# Reshaping a minibinder for an archaeal cupin

The target is a cupin type-2 domain-containing protein from Archaea.

Target sequence: MFVGHYKDVPEKNTGFEGVTIRWLVSPKLGAKNFAMRYFVMKKGSEIPIHQHDWEHEIFIVRGEGIITNGKEEFHVKEGNFLYVPPNEPHGYKATGETLEFLCIIPAKKEAIPEEEWA

Starting minibinder: SEERIRAIRRQINRVMRQIQRVMQQLQENKKQMAKGSKKAKKQQKKLIQQLQQLLQQLKQLMQQLRQLGYKIGWLLENMYRNAKRELRKAEQ

Modelled complex:
């Protein structure tokens, strides 16, 4: 059993301005079925709409923003949760001072960086 | 400079939105092709060409960031790889 604090996990660059990721739980820790990621988005930052063949389970930990599937916009805040099916388009914008969320994905090779498998 | 990096990132975001739009059109077009639409067959070639051009633009923008000493970041790199995978499927 492992217990940690998310602030002790290094923030990594996502490639999008104002957006960082922490890999809290991954195969590197011994997790075989799921990875847990923590995202921090600063006010005004965006993750562009995209899609892939794995799902997301998302919980908004803090702040507020807009999530889109390309057809609808969902205003989300602390306490909201989302299910994003495989191949569902999705994008994120932080509208508050922050948008912070947990994002759980399947432990798939295509979805996880090499350093998180070892 | 920081202003140049921000400009490149804005361009990346625009290209990513265009890539997603074309990928969605390819998915819808595949459904129409399965129904025997001759119009969809022609449109498939056009959409493949558009996706190829957009992915080359994205690759060039990512290279510009690297040349400025900037790391691409795993999430953006992963999105590029996924879009390339979808292009290969569409070309089959």
């Amino acid at each position: 059993m492992f217990v940690g604090h998310y602030k002790d996990v290094p923030e990594k660059n996502t490639g999008f301005e104002g957006v960082t990721i922490r890999w809290l739980v991954s195969p590197k820790l011994g997790a075989k079925n799921f990875a847990m990621r923590y995202f921090v988005m600063k006010k005004g930052s965006e993750i562009p709409i995209h899609q892939h063949d794995w799902e997301h389970e998302i919980f908004i930990v803090r702040g507020e923003g807009i999530i889109t599937n390309g057809k609808e916009e969902f205003h989300v805040k602390e306490g909201n949760f989302l299910y994003v099916p495989p191949n569902e388009p999705h994008g994120y914008k932080a509208t508050g001072e922050t948008l912070e969320f947990l994002c759980i994905i399947p432990a798939k090779k295509e979805a996880i960086p090499e350093e998180e498998w070892a | 400079s920081e202003e140049r990096i921000r400009a490149i990132r804005r361009q990346i975001n625009r290209v990513m939105r265009q890539i997603q739009r074309v990928m969605q059109q390819l998915q819808e077009n595949k459904k129409q092709m399965a129904k025997g639409s001759k119009k969809a067959k022609k449109q498939q070639k056009k959409l493949i060409q558009q996706l190829q051009q957009l992915l080359q633009q994205l690759k060039q923008l990512m290279q510009q960031l690297r040349q400025l000493g900037y790391k691409i970041g795993w999430l953006l790199e992963n999105m590029y790889r996924n879009a390339k995978r979808e292009l290969r499927k569409a070309e089959q």

All structures and binding effects described here are predicted by computer, and none is measured in a lab.

## Helices 1 and 3 of the binder

What does N13V do in the binder's first helix? It gives a better predicted binder, which becomes the parent sequence for the next substitution. Valine rests on target Pro48 as asparagine did, and binder Met16 now reaches target Phe16. A small nonpolar side chain probably suits these hydrophobic rings better than an amide.

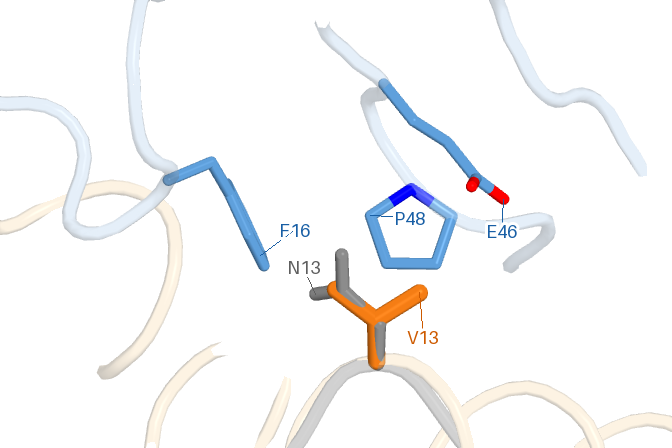
N13V beside target Phe16, Glu46 and Pro48, with the old side chain gray, the new one orange and target residues blue. Throughout, dashed lines are the polar contacts of just the one model drawn; only those that persist from model to model count as bonds in the text.

One turn along, how does M16R fare? Computed binding goes down sharply. Methionine lies against target Phe16 and Pro48, whereas the arginine variant cannot be placed reliably on the target. Burying a charge in that oily patch is a likely cause.

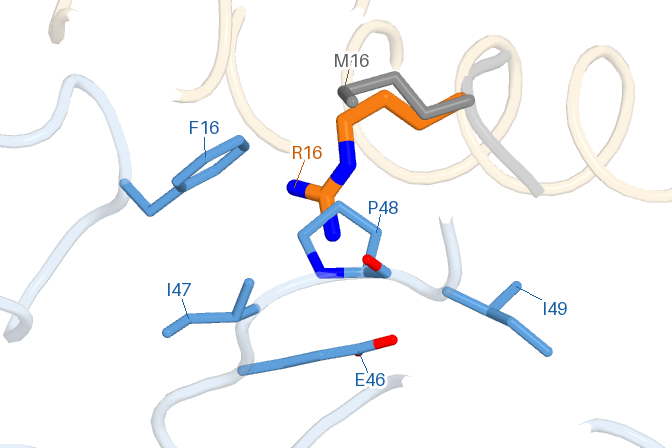
M16R overlaid on the parent's pose, with target Phe16, Glu46, Ile47, Pro48 and Ile49.

What about L75E, in helix 3? Predicted binding holds level, so the parent sequence stays. Leucine touches target Thr14, Phe16 and Ile47. Glutamate touches Thr14 and Ile21 but gives up a backbone hydrogen bond to Thr14. The position apparently does not require a large hydrophobic residue.

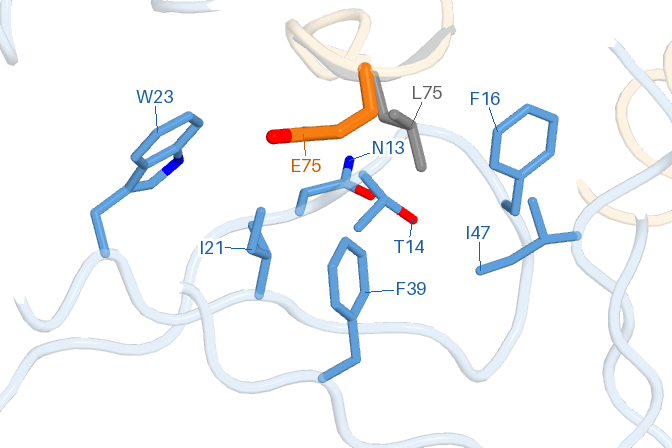
L75E among target residues including Thr14, Phe16, Ile21 and Ile47.

Next door, what comes of L76Y? The result is a predicted loss. Both residues lie against target Gly15 and Phe16, but tyrosine trades a backbone-to-backbone hydrogen bond with target Thr14 for a bond to the Gly15 backbone. The bulkier ring may seat the helix less well.

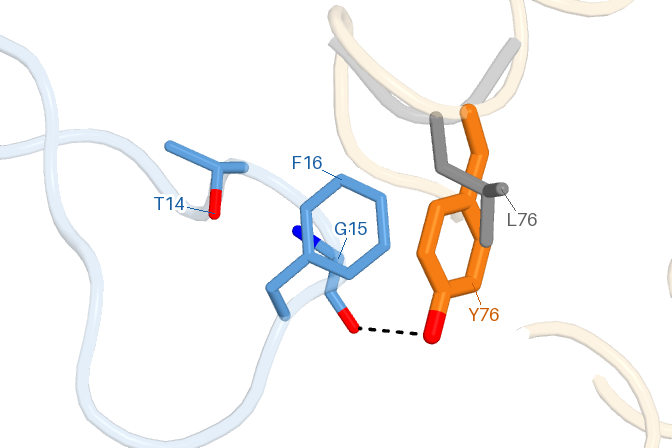
L76Y with target Thr14, Gly15 and Phe16.

Back in helix 1, how does R9Q compare? Computed binding goes up, and the substitution joins the parent sequence. Glutamine keeps arginine's contact with target Glu17 and adds a hydrogen bond to the backbone of target Gly15, where binder Tyr70 also settles. These additions seem to outweigh contacts lost by binder Met16 and Leu75.

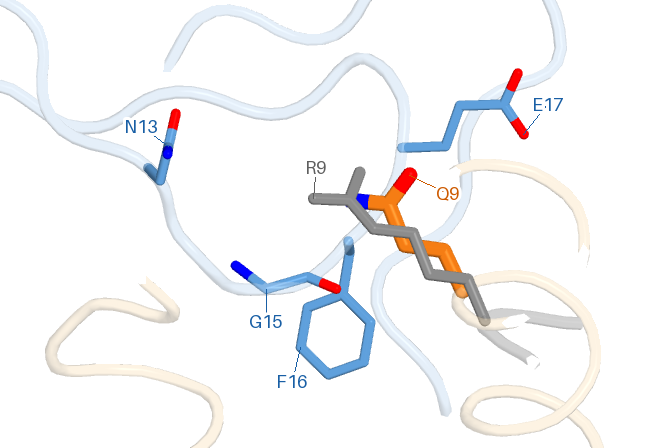
R9Q with target Asn13, Gly15, Phe16 and Glu17.

## The binder's loop and nearby helix positions

Does I72L matter, in the loop before helix 3? Predicted binding is essentially unchanged, and isoleucine stays. Neither residue makes lasting contact with the target, which may explain the indifference.

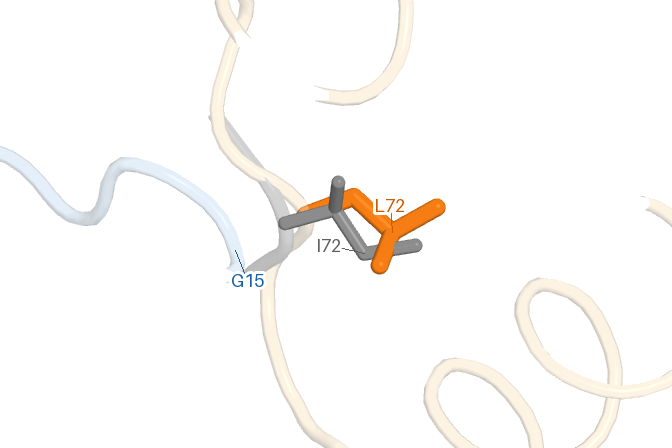
I72L shown with target Gly15.

In the same loop, what follows from Y70N? This variant is a poorer predicted binder. Tyrosine covers target Asn13 and Gly15 and hydrogen-bonds to the Gly15 backbone, while asparagine only grazes Asn13. Binder Gln9 also loses its bond to Gly15, suggesting that the ring supports its neighbours.

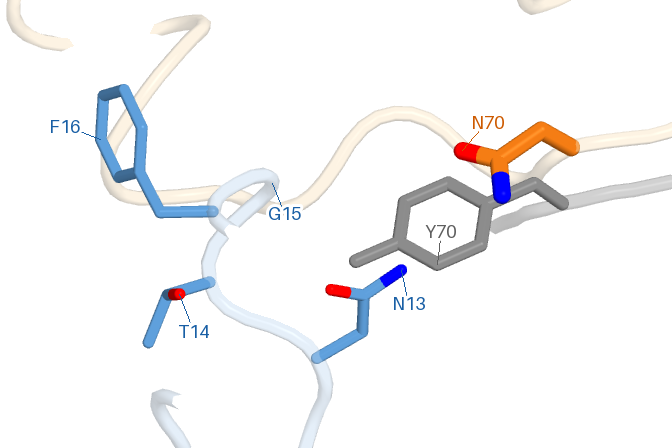
Y70N beside target Asn13, Thr14, Gly15 and Phe16.

What if V13N restores the original residue in helix 1? Computed binding goes down. Valine in this parent touches target Phe16, Glu46 and Pro48, and asparagine keeps only Pro48. New hydrogen bonds from binder Gln20 and Gln27 to target Gln51 apparently cannot make up the difference.

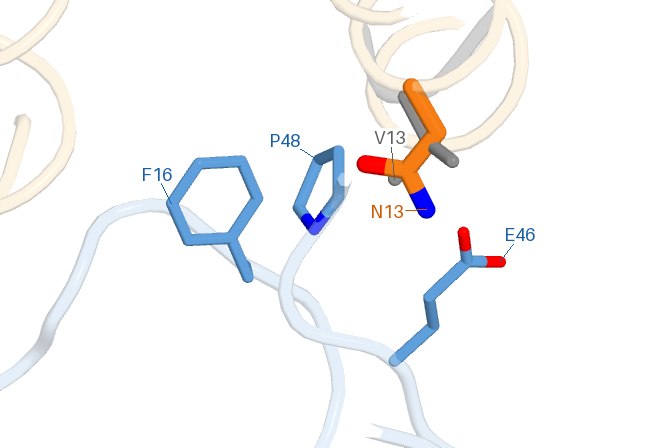
V13N with target Phe16, Glu46 and Pro48.

How does the binder respond to L65N in helix 2? It shows a predicted loss. Neither residue consistently touches the target, so direct contacts do not explain it. Binder Val13 loses contact with target Phe16 and Glu46, hinting that leucine helps position the binder's helices.

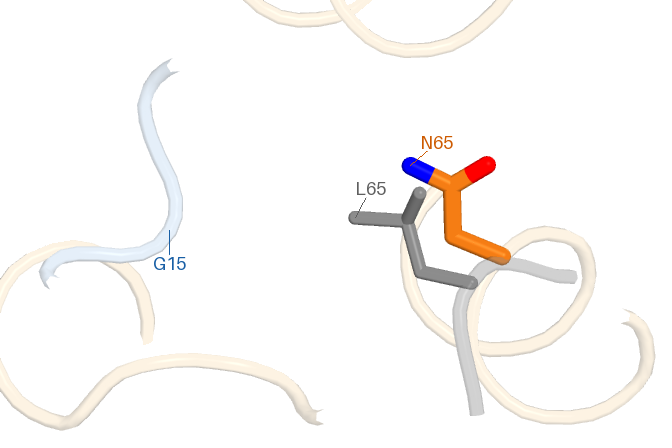
L65N shown with target Gly15.

And L65Y, together with R85N in helix 3? The pair makes a poorer predicted binder. Neither original residue steadily engages the target, nor does the new Asn85, while Tyr65 just brushes target Asn13 and Gly15. Binder Gln9 and Tyr70 each lose a contact with Gly15. Crowding by the new ring is plausible, but the two substitutions cannot be separated.

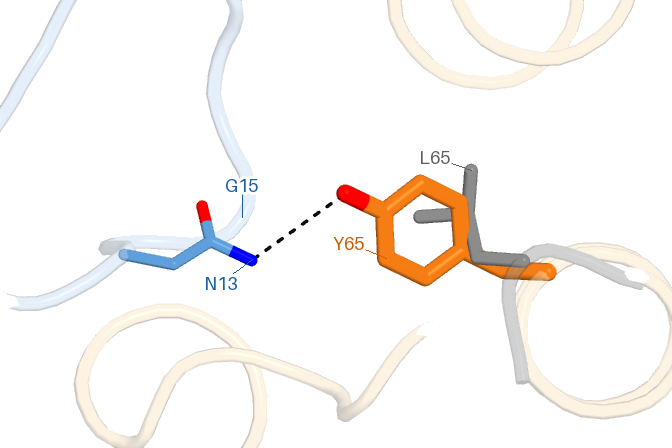
L65Y near target Asn13 and Gly15.

What happens when I72Q puts a polar residue in the loop? Computed binding stays about the same, and the parent sequence is retained. Glutamine, like isoleucine, has no persistent target partner, so this position looks permissive.

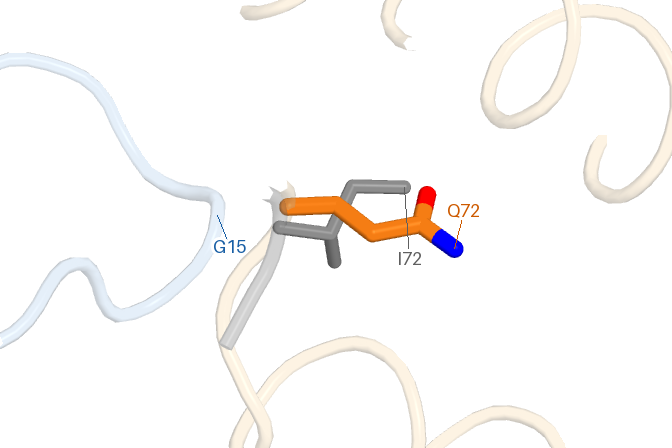
I72Q shown with target Gly15.

## Along the helical faces and the adjoining loop

What is the effect of W74Y in helix 3? There is no clear predicted gain or loss, so tryptophan stays. Both rings contact target Trp23, Ala111 and Pro113. Tyrosine exchanges target Ile112 for Ile21 and hydrogen-bonds to target Arg37 and the Ala111 backbone, perhaps compensating for its smaller surface.

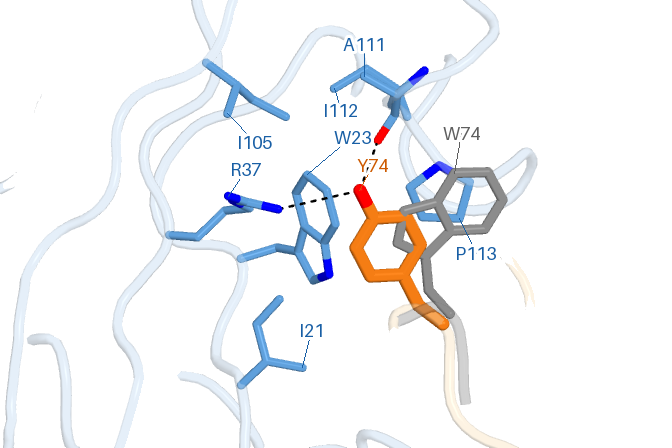
W74Y among target residues including Ile21, Trp23, Arg37 and Ala111.

How does a charge in helix 1, V13R, play out? It brings a predicted loss. Arginine keeps valine's contacts with target Glu46 and Pro48 and even forms a salt bridge to Glu46, but it misses target Phe16. As with asparagine, a polar side chain seems a worse match here than compact, nonpolar valine.

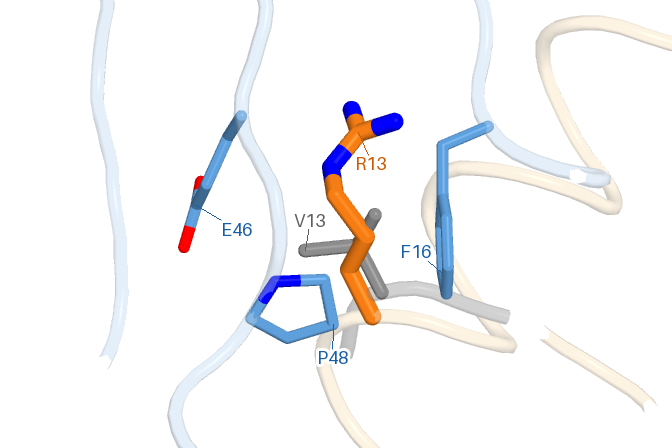
V13R with target Phe16, Glu46 and Pro48.

Farther along that helix, what do R17L and Q20I do together? They produce a much poorer predicted binder. Leucine touches target Ile49 in place of arginine's salt bridge to target Glu46. Isoleucine adds contact with target Pro89 but cannot make glutamine's hydrogen bond to target Gln51, and binder Gln9 also disengages. The lost polar bonds may be responsible, though neither substitution is tested alone.

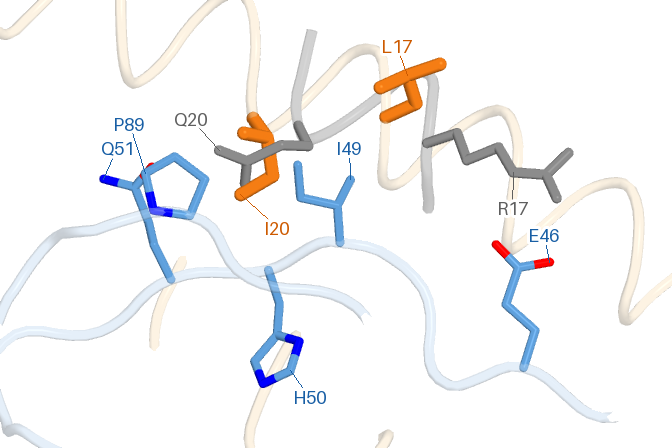
R17L and Q20I with target Glu46, Ile49, His50, Gln51 and Pro89.

What about pairing Q20F in helix 1 with L75T in helix 3? This is a predicted gain, and both enter the parent sequence. Phenylalanine lies on target Ile49 and Pro89, giving up glutamine's contacts with His50 and Gln51. Threonine keeps target Thr14 and Phe16 but loses Ile47, and binder Met16 regains Phe16. The ring may fit its nonpolar neighbours well, but the credit belongs to the pair.

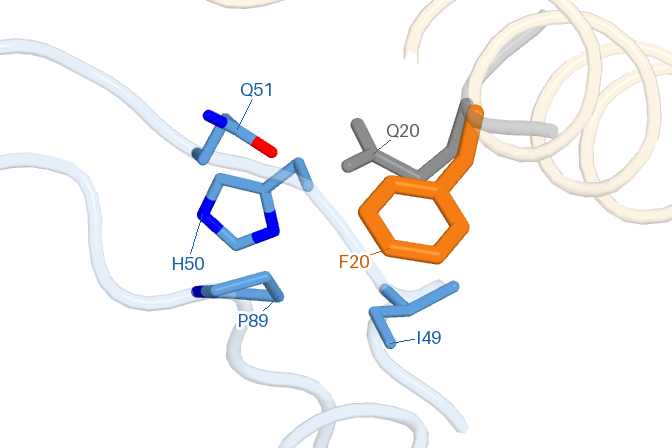
Q20F with target Ile49, His50, Gln51 and Pro89.

What does removing a hydroxyl from the loop, Y70F, change? Computed binding is about level, and tyrosine stays. Phenylalanine loses the hydrogen bond to target Gly15 but still covers that residue and target Asn13. Set beside Y70N, this suggests that the ring matters more than its hydroxyl.

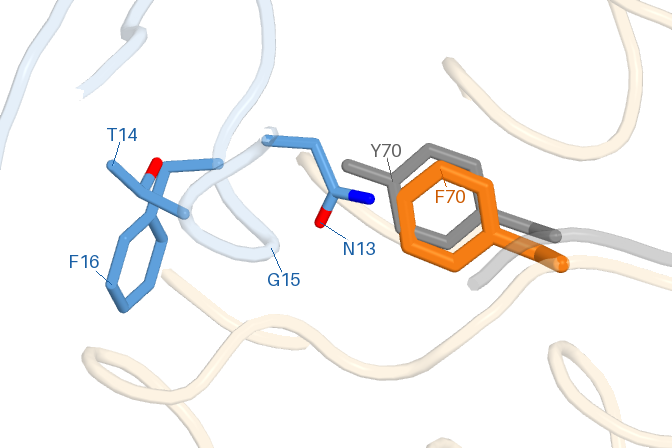
Y70F beside target Asn13, Thr14, Gly15 and Phe16.

How does helix 3 take W74H? Predicted binding is much the same, leaving the parent sequence in place. Histidine loses tryptophan's packing against target Ala111 but keeps the hydrogen bond to its backbone, along with contacts to Trp23, Ile112 and Pro113. A smaller ring appears sufficient.

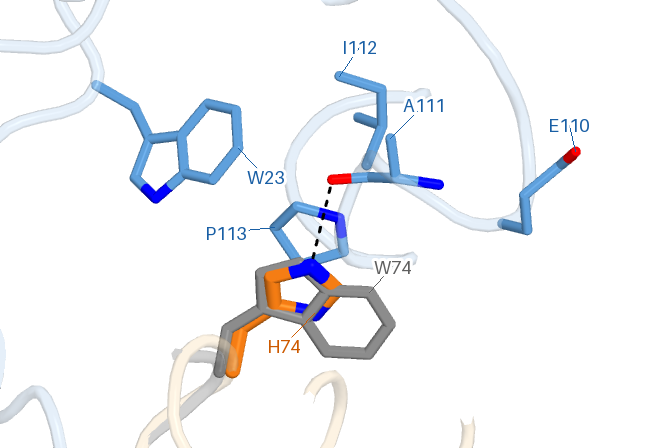
W74H with target Trp23, Glu110, Ala111, Ile112 and Pro113.

What results from F20K in helix 1 combined with Y70F in the loop? The predicted loss is large. Lysine still reaches target Ile49 and Pro89 and adds a hydrogen bond to Gln51, while binder Phe70 again lacks the bond to target Gly15. Since Y70F alone is neutral, lysine is the likely cause, perhaps because a flexible, charged chain replaces a ring on a nonpolar surface.

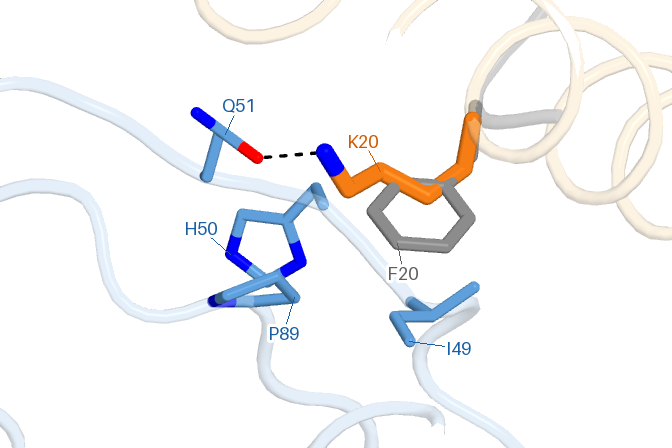
F20K with target Ile49, His50, Gln51 and Pro89.

## The whole interface

The best design carries R9Q, N13V, Q20F and L75T. It is a far better predicted binder than the starting sequence, and its interface is modelled with confidence.

Final sequence: SEERIRAIQRQIVRVMRQIFRVMQQLQENKKQMAKGSKKAKKQQKKLIQQLQQLLQQLKQLMQQLRQLGYKIGWTLENMYRNAKRELRKAEQ

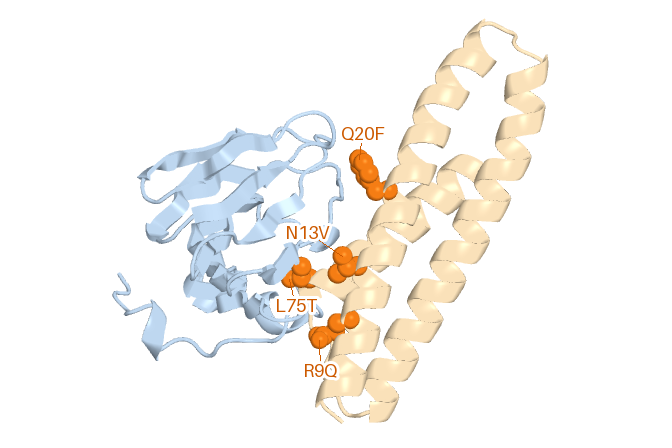
The final complex, with the target pale blue, the binder pale orange and side chains that differ from the start as orange spheres.

The predictions favor a nonpolar stripe along binder helix 1, with compact Val13 and Met16 over target Phe16 and Pro48. Binder Phe20, introduced together with Thr75, extends that stripe onto target Ile49 and Pro89. Polar contacts flank it: binder Gln9 bonds to the target Gly15 backbone, and binder Arg17 pairs with target Glu46. Binder Arg6 and Arg10 pair with target Glu17, although neither is varied.

Elsewhere on the binder, the predictions favor an aromatic ring at 70 and leucine at 76, both against the target loop from Asn13 to Phe16. Binder position 74 accepts any of the three rings tried, while 72 and 75 tolerate polar residues.

The binder changes to avoid, on these predictions, are positive charges at 13, 16 or 20, asparagine at 13 or 70, tyrosine at 76, and the R17L and Q20I pair. Binder Leu65 also looks worth keeping, even without a steady target contact. An added hydrogen bond or salt bridge is no guarantee of a predicted gain, especially where it displaces a well-fitted nonpolar side chain.